# Designing a minibinder for an ImmA/IrrE family metallo-endopeptidase

The target, an ImmA/IrrE family metallo-endopeptidase from Holophagaceae: MQNPDWFGNSYPDFHTMLGLAEENRIGVGFADVPFGLYYPNIMGVRVIVIPNGVSPLMRIWALAHELGHAFQHSGAKGSLSYRKEEVQASRWAAQALIPIQRICMYQNASIDAFIGALSAHYEDIPFEDCPARDLAASIAKYRLSALAQEVA

The starting binder, 79 residues long: MKEVILRLGQSLIFKLSSVARFLYEKTGDVRLFEFDDEKKSVIVTVELEDPDVDPEELKKEILKRLGASDGDVEFEVRE

Backbone model:
Amino acid sequence: MQNPDWFGNSYPDFHTMLGLAEENRIGVGFADVPFGLYYPNIMGVRVIVIPNGVSPLMRIWALAHELGHAFQHSGAKGSLSYRKEEVQASRWAAQALIPIQRICMYQNASIDAFIGALSAHYEDIPFEDCPARDLAASIAKYRLSALAQEVA
Amino acid sequence: MKEVILRLGQSLIFKLSSVARFLYEKTGDVRLFEFDDEKKSVIVTVELEDPDVDPEELKKEILKRLGASDGDVEFEVRE
């Protein structure tokens, strides 16, 4: 696994995540798709496709999640269940997006505190925006799951 | 509103992130991304909402970021 020096220790922006893809020879494209897509081999290249027309939080999450696939699933396909591969990718993405210092401060906090952590850096999430709040809650859940493994 | 269409050959596909970074910085929007398996290429379509963006200057900057010469990328501008 080729995690960058900042991994788990800072808040990367979208530009930084694109740079990580470039450094690892992963192509990133954009299209009118409903969610991020990962192609492990397009003409010998790993390629990620990011949806157009989504919120800034969804956009960086999509990129981070598909990078999680690229970095953790370069081995034999089909040896793990689809569900396990998705969880691994989501945990990697949550580790990339939420620094360990921040999540430790919110370990026993309410969901609103986790949403606040994400909003402070990635996107101001209005209380009324349930889909964005649901995404933020999911990211926080994966980050806590990753923290439990890190300290065990 | 102008469209810029790029066709990147197989040797340049891993540099899509570099093109995406530049286009995100310049326009904030990349509209379409297609694989052409027959020609072994990727087609990128960008809508230029800013009329002050010169497509020829955009082309030059993309080629520079790709480390590519003019003949390595097919480049088209549409109205």

Every structure and binding outcome here is a prediction from modeled complexes, not a measurement.

1. The first round changes the binder's F to M at position 14, in a loop, and F to I at position 33, in its second strand. The starting design has no reliable pose, so neither has known contacts. Is the pair expected to enhance or reduce affinity? Expected to reduce it. The variant, with two fewer aromatic rings, also lacks a reliable pose. The starting design remains the incumbent.

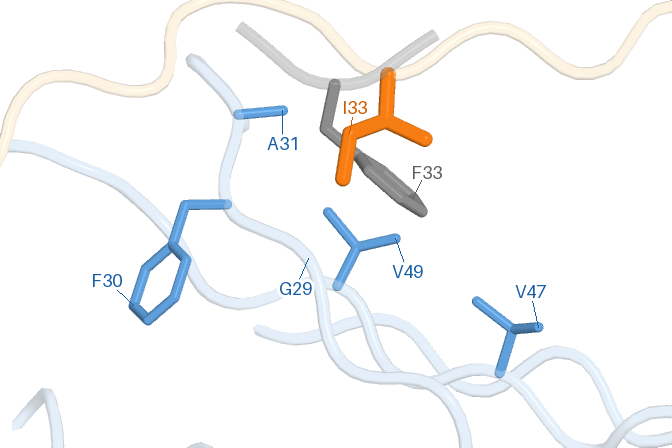
F to I at position 33 near target G29, F30, A31, V47 and V49, with the old side chain gray, the new one orange and target residues blue. These views use one predicted model apiece and draw its polar contacts as dashes; only those that persist from model to model count as bonds in the text.

2. Next come F to R at position 14 and Y to M at position 24, in the first helix, both without known partners. Do they raise predicted binding? They don't; they lower it. The placement stays uncertain, so contacts cannot explain the drop.

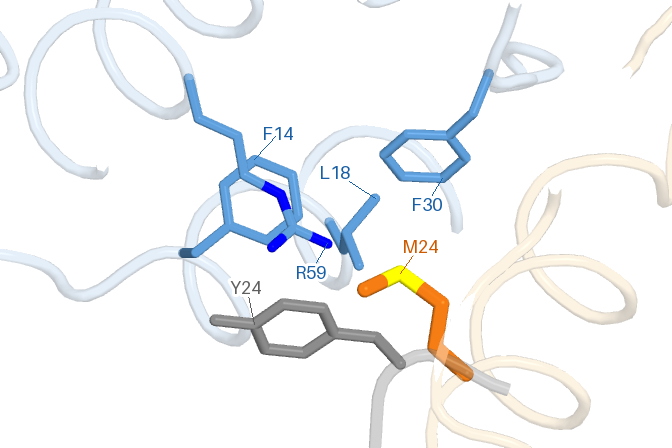
Y to M at position 24, with target F14, L18, F30 and R59.

3. Take I to Q at loop position 13 and S to K at helix position 18, neither with established contacts. Do they weaken the modeled interaction? Yes, they weaken it. Glutamine gives up a hydrophobic side chain and lysine adds charge, but no dependable complex shows which matters.

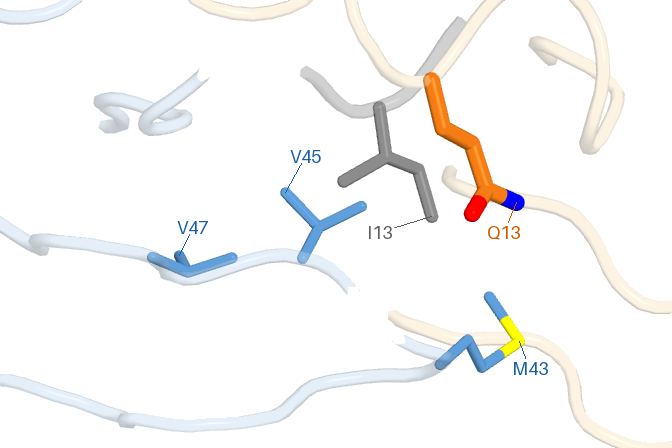
I to Q at position 13, with target M43, V45 and V47.

4. This round has A to V at position 20, in the first helix, and F to V at position 35, in the second strand, again without known partners. Should you prioritize it? No; predicted binding falls, and the pose is unresolved. Valine is a poor helix former and much smaller than phenylalanine, so either change could contribute.

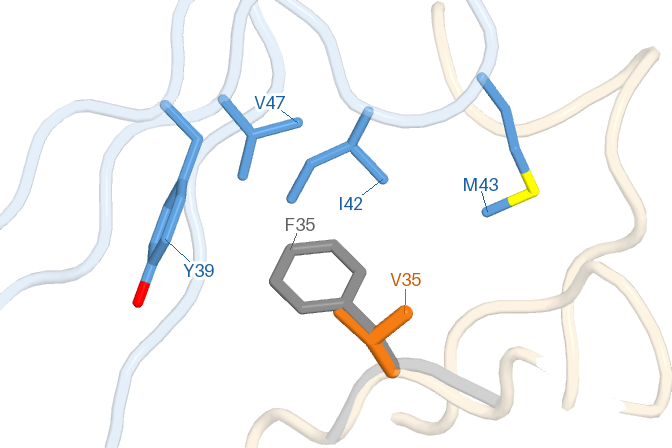
F to V at position 35, with target Y39, I42, M43 and V47.

5. F to R at position 14 returns, with E to D at helix position 25, whose contacts are equally unknown. Is this an upgrade? No, a predicted downgrade, with no settled pose. Both variants carrying R14 fare worse, though neither tests it alone.

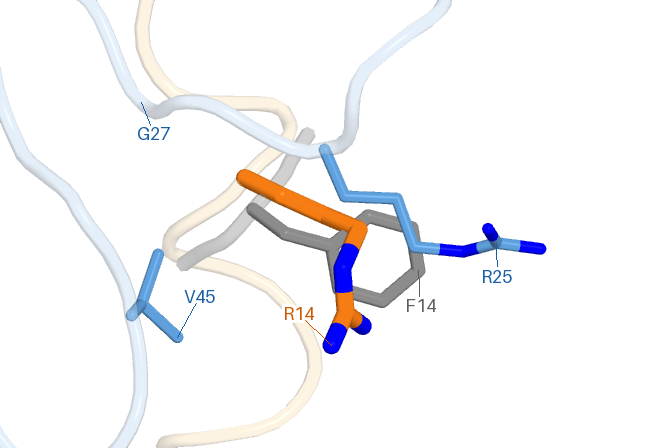
F to R at position 14, with target R25, G27 and V45.

6. Both L to E at position 16 and E to P at position 25 alter first-helix residues with no assigned partners. Are they expected to enhance or reduce affinity? Expected to reduce it. The complex stays uncertain, though proline may disturb the helix because it lacks a backbone NH.

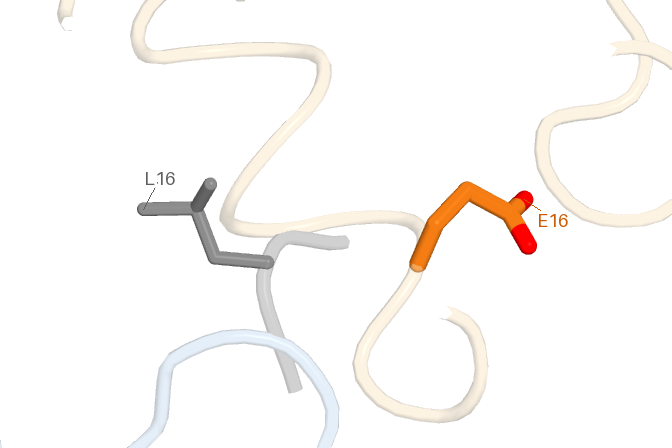
L to E at position 16, with the old binder laid onto the new pose and no target residue close enough to draw.

7. Now try Q to E at loop position 10 and R to L at strand position 31, neither yet placed against the target. Do they raise predicted binding? They don't; it drops. Both make the binder more negative, but without a trustworthy pose the cause is open.

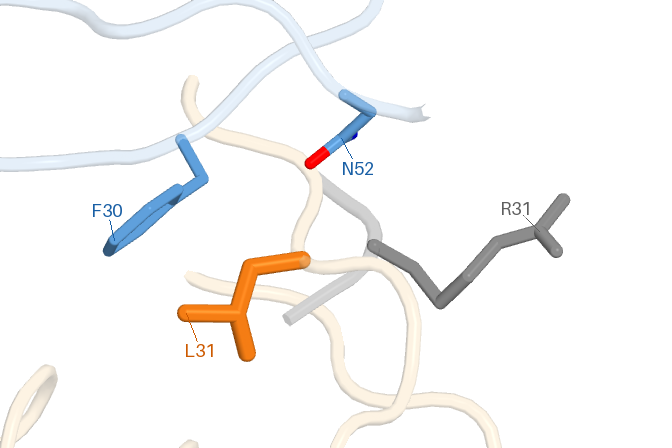
R to L at position 31, with target F30 and N52.

8. R to M at position 21 and E to M at position 25 replace charged helix residues with no known contacts. Do they weaken the modeled interaction? No, it is essentially unaffected. The extra hydrophobic surface brings no defined pose, and the incumbent stays.

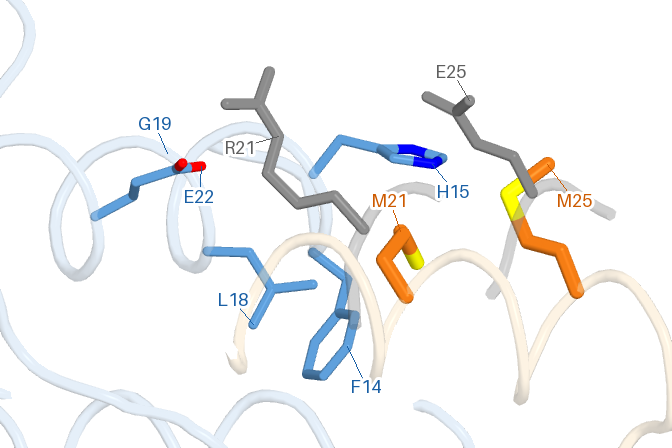
R to M at position 21 and E to M at position 25, with target F14, H15, L18, G19 and E22.

9. Consider S to N at helix position 18 and F to Q at strand position 33, where partners remain unknown. Should you prioritize them? No; predicted binding falls. The strand becomes more polar, but there is no credible interface to explain the loss.

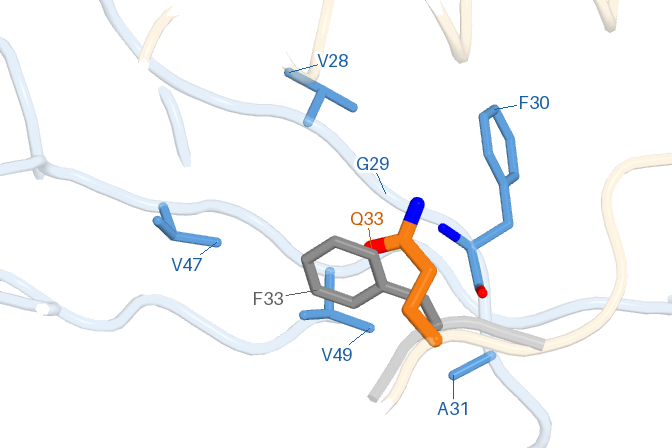
F to Q at position 33, with target V28, G29, F30, A31, V47 and V49.

10. This round pairs A to T at helix position 20 with F to L at strand position 33, both without established contacts. Is it an upgrade? Yes, a large predicted upgrade, and the new incumbent has a well-defined pose. T20 rests against the target's L18, V28 and F30 and hydrogen-bonds to the V28 backbone. L33 lies on target G29 and forms a backbone-to-backbone hydrogen bond with F30. Threonine's hydroxyl and leucine's smaller bulk may let both helix and strand settle against the target's strand, but their contributions cannot be separated.

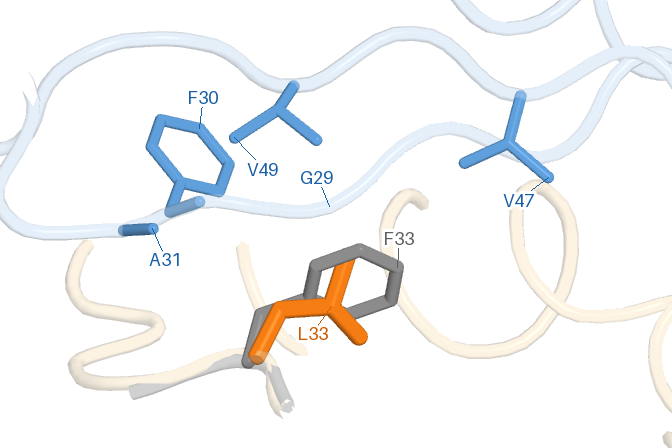
F to L at position 33, with target G29, F30, A31, V47 and V49.

11. S to R at position 18 replaces a helix residue touching target E22, and R to E at position 31 replaces a strand residue with a backbone hydrogen bond to target N52. Is the pair expected to enhance or reduce affinity? Expected to enhance it, and both carry forward. R18 forms a salt bridge with E22, a plausible source of the gain, while E31 trades N52 for contact with target F30. Binder Y24 also reaches F30, and binder S17 swaps packing on target V28 for a hydrogen bond to its backbone.

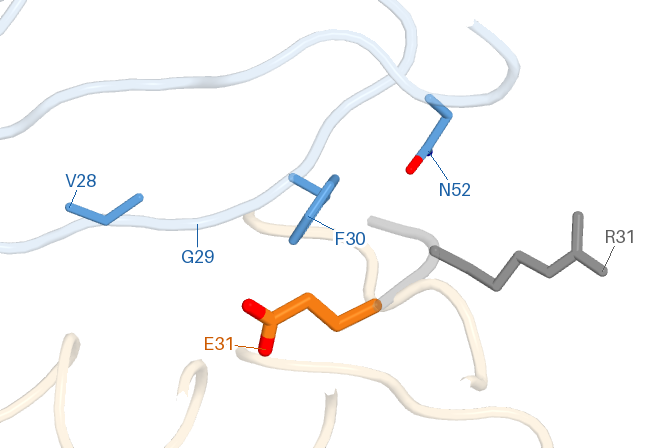
R to E at position 31, with target V28, G29, F30 and N52.

12. Next are L to I at position 32, which touches target A31 from the second strand, and K to W at position 40, which touches target M43 from the third. Do they raise predicted binding? They don't; they lower it sharply, and the pose becomes unreliable. Isoleucine's branching near the backbone or tryptophan's bulk may spoil the fit.

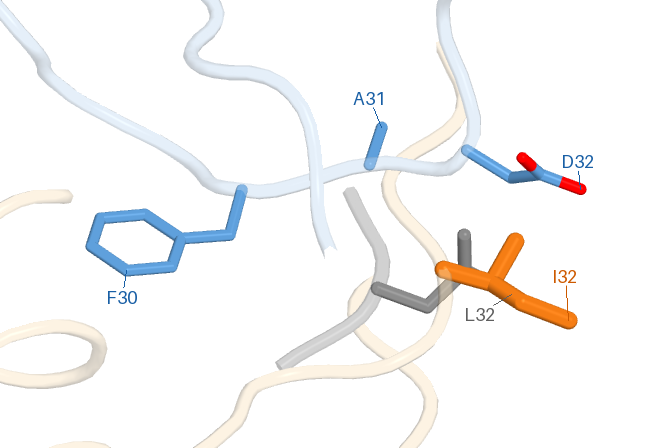
L to I at position 32, with target F30, A31 and D32.

13. F to I at position 14 removes a ring lying against target R25 and V45, while D to E at position 36 lengthens a strand residue that only grazes target M43. Do they weaken the modeled interaction? Yes, greatly. I14 keeps R25 but loses V45, and E36 still just brushes M43. The lost aromatic surface is the likelier cause, though it is not tested alone.

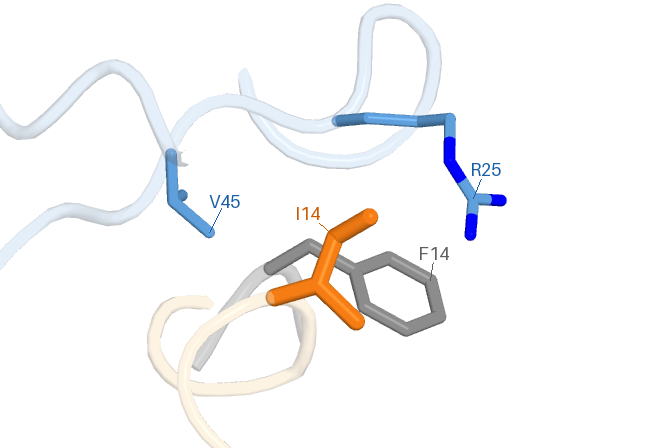
F to I at position 14, with target R25 and V45.

14. F to W at position 14 enlarges that ring beside target R25 and V45, and K to E at position 60 changes a second-helix residue with no lasting target contact. Should you prioritize them? No particular reason; predicted binding is about unchanged, and the incumbent stays. W14 keeps both partners and E60 gains none, while binder Y24 loses its packing on target F30 and R59. Position 14 appears to tolerate a larger aromatic.

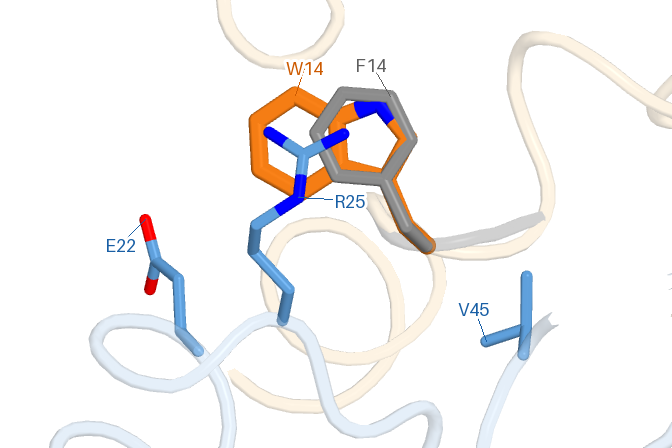
F to W at position 14, with target E22, R25 and V45.

15. L to I at position 33 alters the residue that lies on target G29 and bonds to the F30 backbone, and D to S at position 37 alters a loop residue skimming target M43. Is this an upgrade? No, a steep predicted downgrade. I33 keeps G29 but loses the backbone bond, and S37 has no stable contact. The binder's S17 bond to V28 and Y24 contact with F30 also vanish. Isoleucine's branch may nudge the strand out of place, which would fit round 1 too, though both rounds include another substitution.

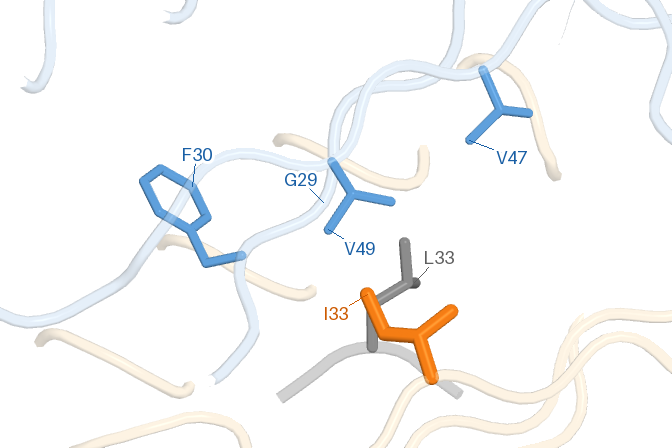
L to I at position 33, with target G29, F30, V47 and V49.

16. F to D at position 14 replaces the ring on target R25 and V45, and F to V at position 35 replaces the ring on target Y39, I42 and V47. Are they expected to enhance or reduce affinity? Expected to reduce it greatly. D14 keeps its neighbors but forms no salt bridge with R25, and V35 reaches only I42. Binder S17 loses its bond to V28, and T20 its contact with L18. Valine probably underfills this hydrophobic patch, though losing the ring at 14 may matter too.

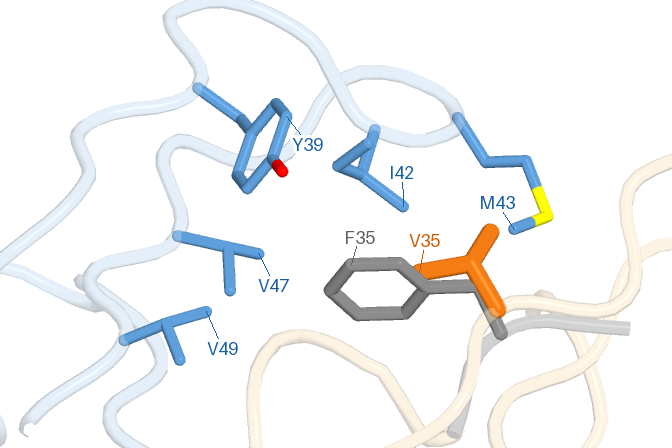
F to V at position 35, with target Y39, I42, M43, V47 and V49.

17. S to G at position 17 removes a helix side chain that touches target A21 and E22 and bonds to the I26 and V28 backbones. R to Y at position 21 replaces one that lies along target H15, L18 and G19, hydrogen-bonds to H15 and salt-bridges E22. Do they raise predicted binding? They do, and both carry forward. G17 bonds backbone to backbone with V28, and Y21 packs against target F14, H15, L18 and F30. The binder's L16 and T20 gain G29, though T20 stops packing on L18 and V28, and its F14 trades V45 for E22. Glycine may let the helix sit closer while tyrosine covers a largely hydrophobic patch, together outweighing the lost polar contacts.

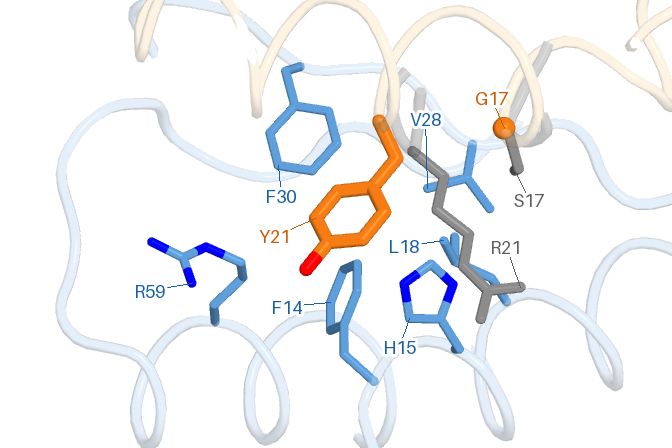
R to Y at position 21 and S to G at position 17, with the old binder laid onto the new pose, beside target F14, H15, L18, V28, F30 and R59.

The best design combines the substitutions from rounds 10, 11 and 17 and is predicted to bind far better than the start: MKEVILRLGQSLIFKLGRVTYFLYEKTGDVELLEFDDEKKSVIVTVELEDPDVDPEELKKEILKRLGASDGDVEFEVRE

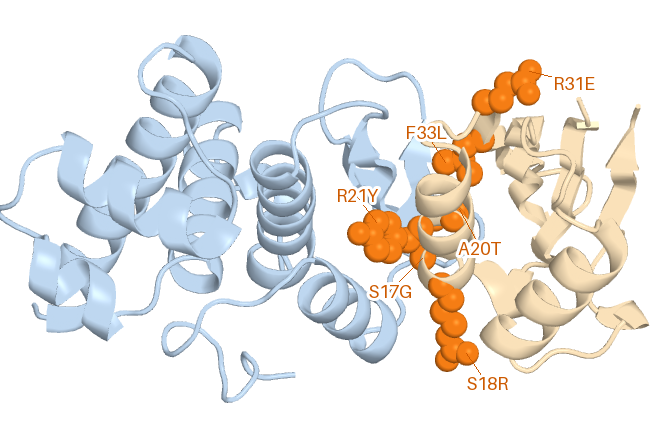
The final complex, with the target pale blue, the binder pale orange and side chains that differ from the start as orange spheres.

What does this target want? The predictions favor a close fit against its strand from G27 to F30. On the binder, that means a tiny residue at position 17 and threonine at 20, both hydrogen-bonding to the V28 backbone, with leucines at 16 and 33 against G29. Arginine at 18 complements the target's E22.

Around that core they favor aromatics: binder position 14 against target E22 and R25, 21 against F14, H15, L18 and F30, 24 against F30, N52 and R59, and 35 against Y39, I42 and V47. At the edges, the binder's Q10, I13 and K40 meet target M43, while its D29 and V30 hydrogen-bond to N52.

The predictions disfavor non-aromatic residues at binder position 14, valine at 35, isoleucine or glutamine at 33, and isoleucine at 32 combined with tryptophan at 40. Every substitution comes in a pair, so these single-position preferences remain inferences.